The target is thioredoxin, a small redox protein, from a fungus classed as Agaricomycetes incertae sedis.

Target sequence: MDATPKVFEDIVLKGGRKPVIVDFYADWCQPCRMLSPTLEQYTEDKSITDGKEFDLVTVDIDKQQELAAQYQVKSLPTVIAFKNGKQIDSFVGAIAPGLVRKFLMSL

Starting design, a 68-residue minibinder: GKQKLPPERGGVLLVPIKDKDGKTITPPVETGPVKTLDELAEKYSKKYNLDEKALAETVRKEFPEFLQ

In silico complex, binder last:
Amino acid sequence: MDATPKVFEDIVLKGGRKPVIVDFYADWCQPCRMLSPTLEQYTEDKSITDGKEFDLVTVDIDKQQELAAQYQVKSLPTVIAFKNGKQIDSFVGAIAPGLVRKFLMSL
Amino acid sequence: GKQKLPPERGGVLLVPIKDKDGKTITPPVETGPVKTLDELAEKYSKKYNLDEKALAETVRKEFPEFLQ
């Protein structure tokens, strides 16, 4: 689900115990194109994550410059996990799928 | 320097740097194609018409997580 400020408020900030994964990206960011399919697959298919469930919100930094500034996004991709409306963990860069899974399982 | 970029962490850095007119810009700098900070600074200083040493120093200071 691609973010607007309204979507971000409703899904991310007003979210509950199910982690919300926020993927800051841009169309011109080639490492983002390598990471985003893994995030989509691993947040959609709970069999990969031992039954753990996630929501995924994508933020295009060219369209949502104020959101990118709010979270001090200075490199892409930047992935931030939220739980109960609060940032609980993050990583930067296109990391390997095994590391993506480890990140998701730690939430 | 000869600092190496971690191969598992490809990314695009939004580097805050002054151009030759003194204006602060944030050009995108991709880490994946290059292996060292020196290679990154040489490539992107030419691409954006920037001081090579200033670019290397800014990346070293602002993005330590992308260096070994």

The site consists mostly of loops and takes in target residues Trp28 to Pro31, Ile61, Val73 to Pro77 and Phe91 to Ala96. At the start, binder residues Gly10, Val12 and Leu14 form backbone hydrogen bonds with target Ala94, Leu76 and Lys74, respectively. All structures and binding outcomes here are computed, not measured. Each trial makes one swap in the template, meaning the best design so far.

## Trial 1: Phe63

Q: Is a binder with isoleucine in place of Phe63 an improvement over the template?

A: No, it is predicted to be a large step backward. The binder's Phe63 sits in a loop and rests against target Lys74. With isoleucine, no reliable bound arrangement emerges, suggesting that a branched side chain cannot stand in for the flat ring.

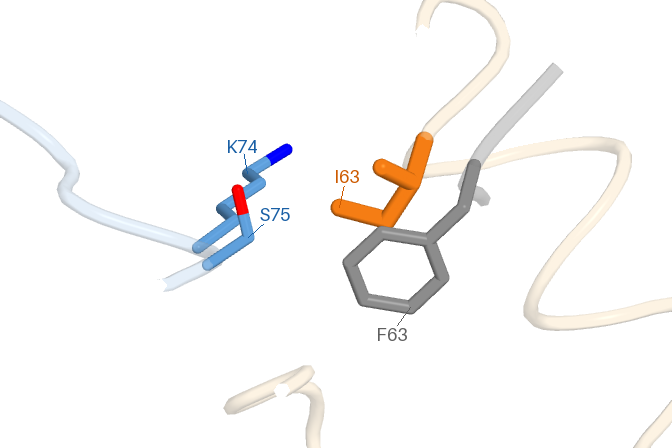
Isoleucine (orange) in place of Phe63 (gray), with target Lys74 and Ser75 in blue. Each close-up shows one of several predicted models, with close polar atoms joined by dashes; some don't hold up in repeat predictions, and the text doesn't count them.

## Trial 2: Lys4

Q: Does tyrosine in place of Lys4 favour binding or disfavour it?

A: It favours predicted binding, and Tyr4 joins the template. Neither residue at this binder loop position keeps a steady contact with the target, so the contacts do not explain the gain.

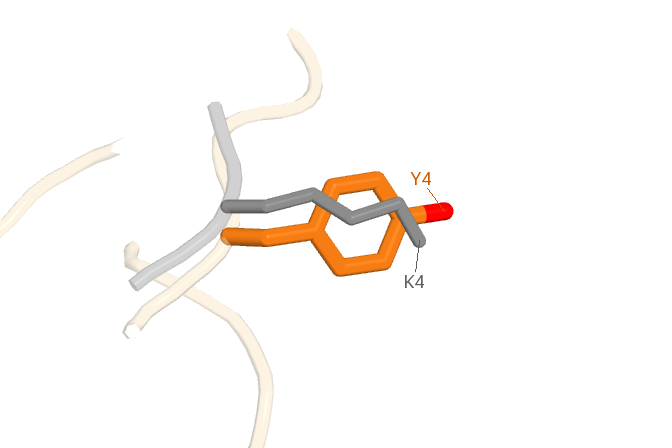
Tyrosine in place of Lys4, with no target residue near enough to draw.

## Trial 3: Phe63

Q: Can I order alanine in place of Phe63 without worrying about losing binding?

A: No, binding is expected to drop sharply. The template's ring lies against target Lys74 and Ser75, whereas the alanine variant cannot be placed with confidence. A methyl group probably leaves too much of that space empty.

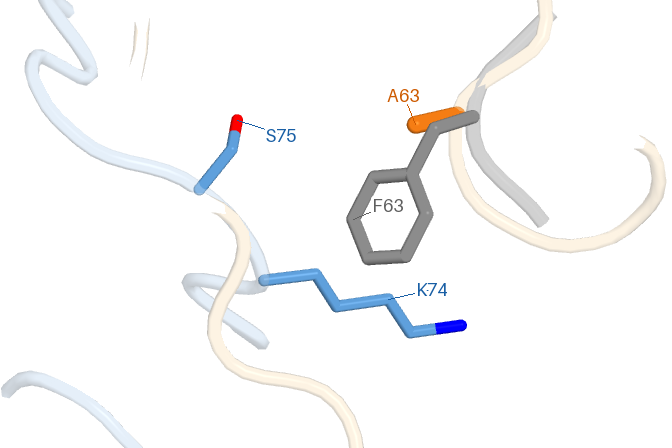
Alanine in place of Phe63, beside target Lys74 and Ser75.

## Trial 4: Phe66

Q: Would methionine in place of Phe66 strengthen the binder's grip?

A: No, it weakens the modelled grip. Phe66, in the binder's closing loop, covers target Ser75, Val92 and Gly93, and methionine holds none of them. Binder Arg9 and Glu65 also lose target Val92, and binder Phe63 loses Ser75, so the ring may steady its neighbours.

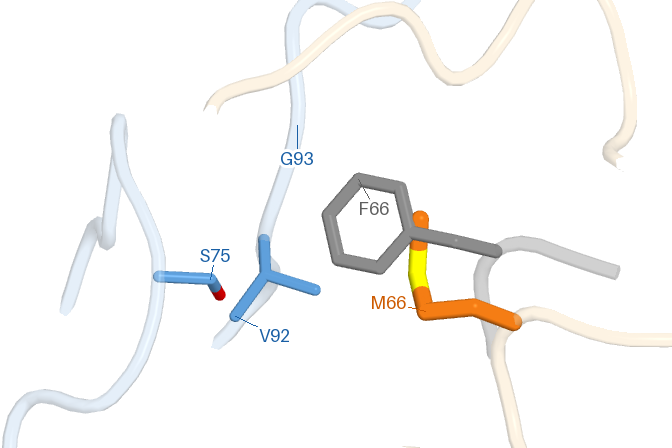
Methionine in place of Phe66, with target Ser75, Val92 and Gly93.

## Trial 5: Phe63

Q: How does leucine in place of Phe63 alter recognition of the target?

A: Predicted recognition worsens greatly. Leucine still meets target Lys74 but no longer Ser75. Binder Glu30 and Glu65 lose target Pro31 and Val92, respectively, and the backbone of binder Glu62 loses its hydrogen bond to Lys74. Hydrophobicity alone seems insufficient here.

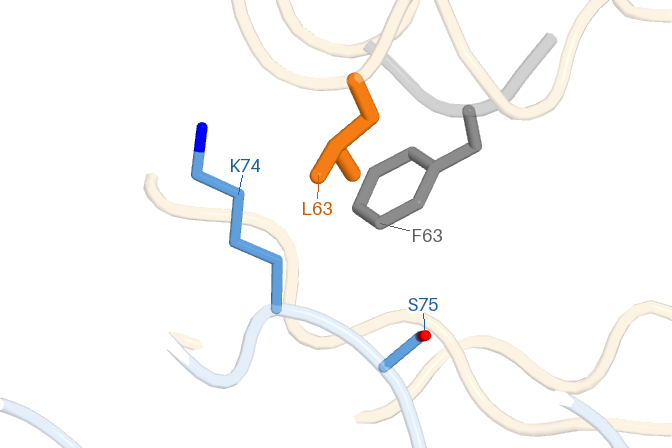
Leucine in place of Phe63, next to target Lys74 and Ser75.

## Trial 6: Leu14

Q: How does phenylalanine in place of Leu14 look for binding?

A: Promising: computed binding improves, and Phe14 enters the template. On the binder's first strand, leucine touches only target Lys74. Phenylalanine keeps that contact and the backbone hydrogen bond while also reaching Trp28, Ile61, Ser75 and Leu76. The broader ring appears to fill a largely hydrophobic patch.

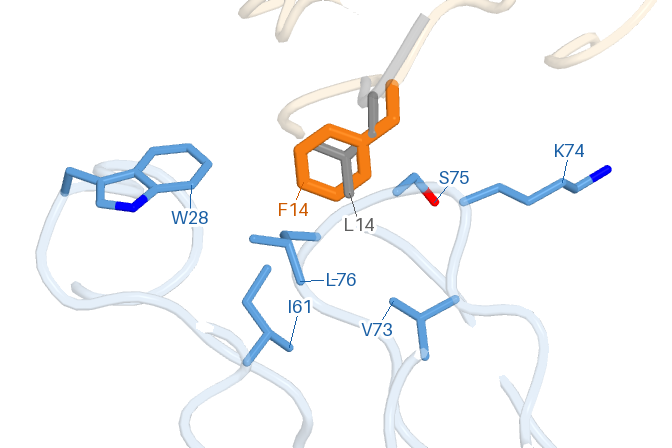
Phenylalanine in place of Leu14, among target Trp28, Ile61 and Val73 to Leu76.

## Trial 7: Phe63

Q: Does arginine in place of Phe63 improve on the template?

A: No, the prediction is a major step backward. The ring's fit against target Lys74 and Ser75 gives way to an uncertain complex. A positive charge near the lysine may hurt, but the neutral swaps also fare badly, pointing to the lost ring as the shared cause.

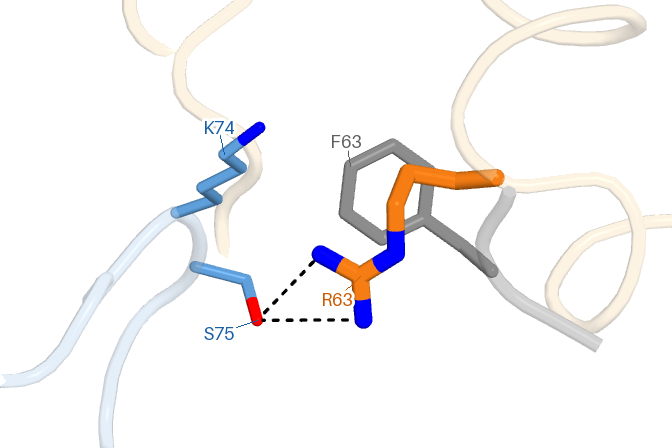
Arginine in place of Phe63, with target Lys74 and Ser75.

## Trial 8: Glu30

Q: Does arginine in place of Glu30 favour binding or disfavour it?

A: It strongly disfavours predicted binding. Glu30, on the binder's fourth strand, leans on target Pro31. Arginine meets target Gln30 instead, and binder Pro28 comes away from target Trp28. The longer side chain may displace this edge of the interface.

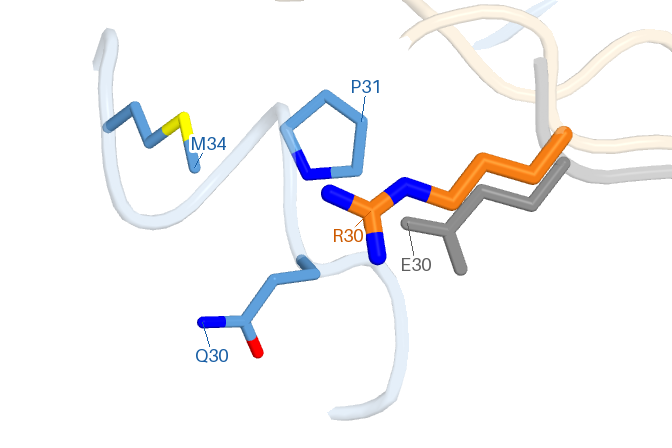
Arginine in place of Glu30, near target Gln30, Pro31 and Met34.

## Trial 9: Phe66

Q: Can I use serine in place of Phe66 without losing binding?

A: No, binding is expected to fall steeply. Phenylalanine spans target Ser75, Val92 and Gly93, while the serine variant finds no convincing position on the target. A small polar group probably cannot cover that surface.

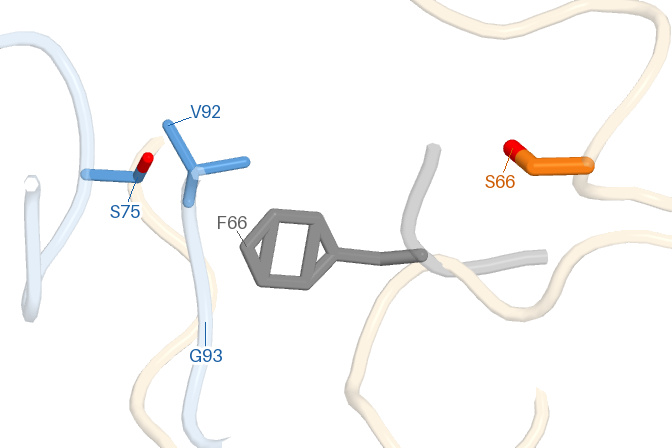
Serine in place of Phe66, overlaid on the template's pose, with target Ser75, Val92 and Gly93.

## Trial 10: Glu30

Q: Would phenylalanine in place of Glu30 tighten the binder's hold?

A: No, the predicted hold is far weaker. Glutamate sits against target Pro31, but with phenylalanine the binder's placement becomes uncertain. Together with the arginine result, this suggests little room for bulk.

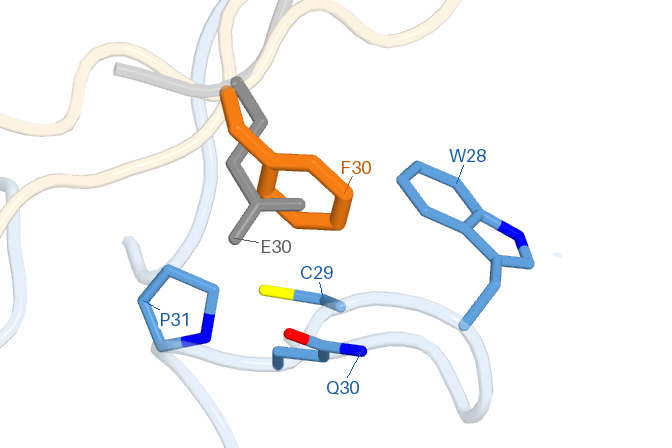
Phenylalanine in place of Glu30, beside target Trp28, Cys29, Gln30 and Pro31.

## Trial 11: Phe66

Q: With Phe14 now in the template, how does methionine in place of Phe66 alter recognition?

A: Modelled recognition becomes much worse. Methionine retains target Val92 this time but gives up Ser75 and Gly93, and a new contact between binder Arg9 and target Ala94 does not compensate. A flexible chain again seems a poor substitute for the ring.

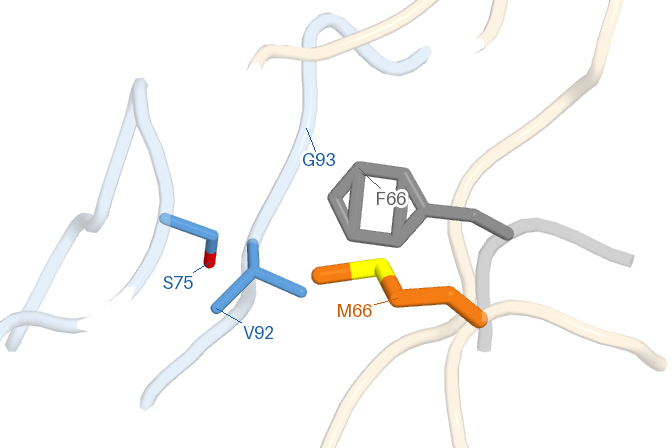
Methionine in place of Phe66, near target Ser75, Val92 and Gly93.

## Trial 12: Pro6

Q: How does asparagine in place of Pro6 look for binding?

A: Promising: predicted binding improves, and the template takes on Asn6. This binder loop position has no lasting contact with the target before or after. Removing proline may relax the loop, but the contacts offer no explanation.

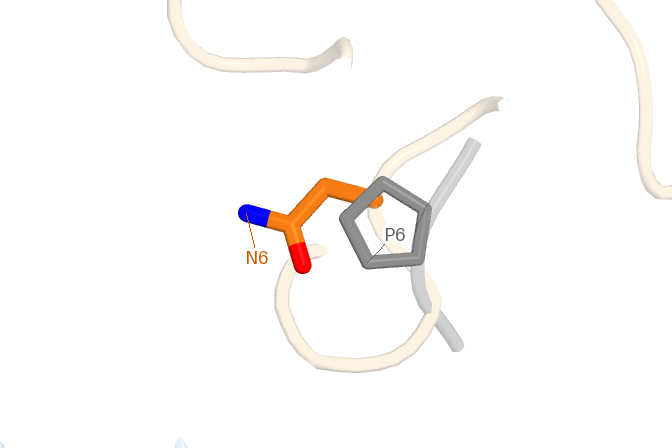
Asparagine in place of Pro6, with no target residue close enough to show.

## Trial 13: Glu62

Q: Is leucine in place of Glu62 an improvement over the template?

A: No, it is predicted to be on par, so Glu62 stays. From the binder's second helix, glutamate only grazes target Lys74, and leucine makes no persistent contact. Binder Phe63 also loses target Ser75, apparently at little cost.

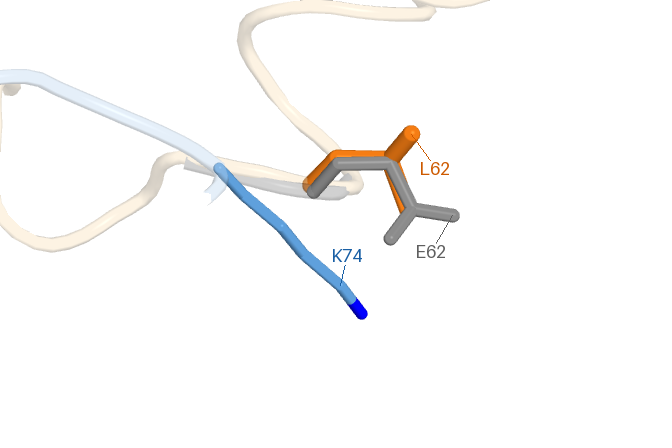
Leucine in place of Glu62, with target Lys74.

## Trial 14: Phe66

Q: Does leucine in place of Phe66 favour binding or disfavour it?

A: It heavily disfavours computed binding. Leucine keeps none of the ring's contacts with target Ser75, Val92 and Gly93, and binder Arg9 slips off Gly93. As at binder position 63, size and flatness seem to matter beyond hydrophobicity.

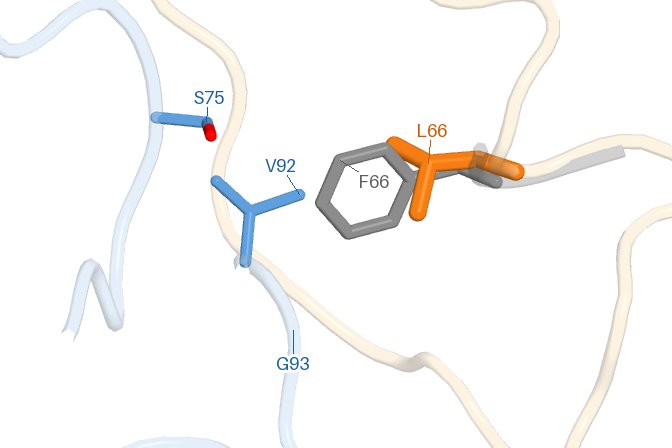
Leucine in place of Phe66, beside target Ser75, Val92 and Gly93.

## Trial 15: Arg9

Q: Can I order tyrosine in place of Arg9 without risking binding?

A: No, a large loss is predicted. From a binder loop, Arg9 donates a hydrogen bond to the backbone of target Val92 and lies along Val92, Gly93 and Ile95. Tyrosine retains only Ile95, probably because its rigid ring cannot follow the path of arginine's long chain and polar tip.

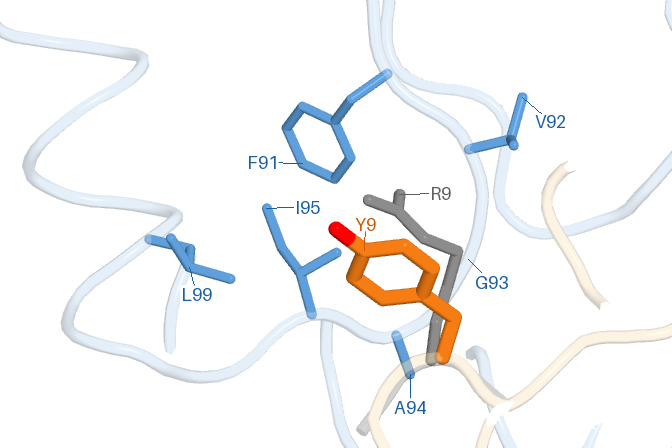
Tyrosine in place of Arg9, with target Phe91 to Ile95 and Leu99.

## Trial 16: Glu30

Q: Would alanine in place of Glu30 strengthen the binder's grip?

A: No, predicted binding stays roughly where it was, and the template keeps Glu30. Alanine gives up the contact with target Pro31, so neither that contact nor the negative charge looks essential. This supports bulk as the trouble with arginine and phenylalanine.

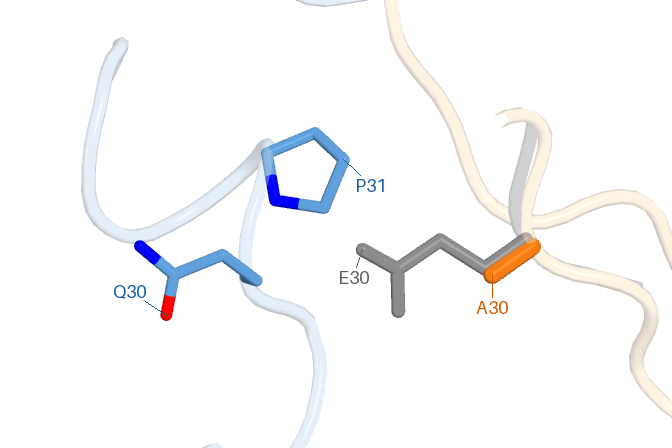
Alanine in place of Glu30, near target Gln30 and Pro31.

## What this target wants

The best design carries tyrosine in place of Lys4, asparagine in place of Pro6 and phenylalanine in place of Leu14. It is predicted to bind far better than the starting design, with a confidently modelled interface.

Final sequence: GKQYLNPERGGVLFVPIKDKDGKTITPPVETGPVKTLDELAEKYSKKYNLDEKALAETVRKEFPEFLQ

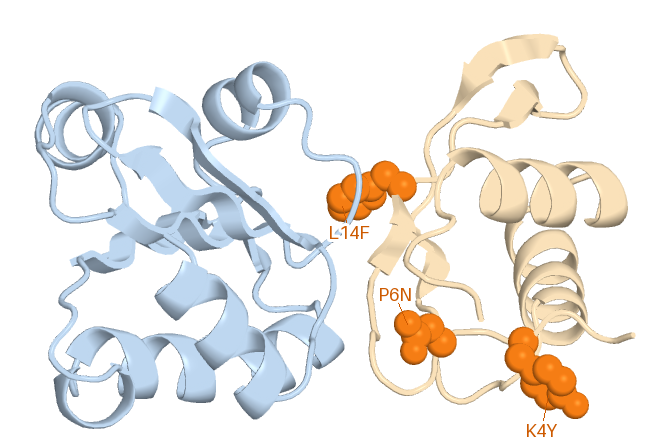
The whole final complex, with the target pale blue, the binder pale orange and the side chains that differ from the start as orange spheres.

The predictions favour a binder whose backbone pairs with the target's through Gly10, Val12 and Phe14, with Val12 also lying against target Trp28, Cys29 and Pro31. They favour phenylalanine at binder position 14 for the patch around target Trp28 and Leu76, at 63 against Lys74 and Ser75, and at 66 across Ser75, Val92 and Gly93. At binder position 9, arginine, with its reach to the target's Val92 backbone, is preferred to tyrosine. The binder's Tyr4 and Asn6 help predicted binding without steady contact.

Binder position 62 tolerates leucine, and position 30 tolerates alanine. The swaps to avoid, according to the predictions, are bulky side chains at position 30 and non-aromatic replacements for Phe63 or Phe66, even hydrophobic ones.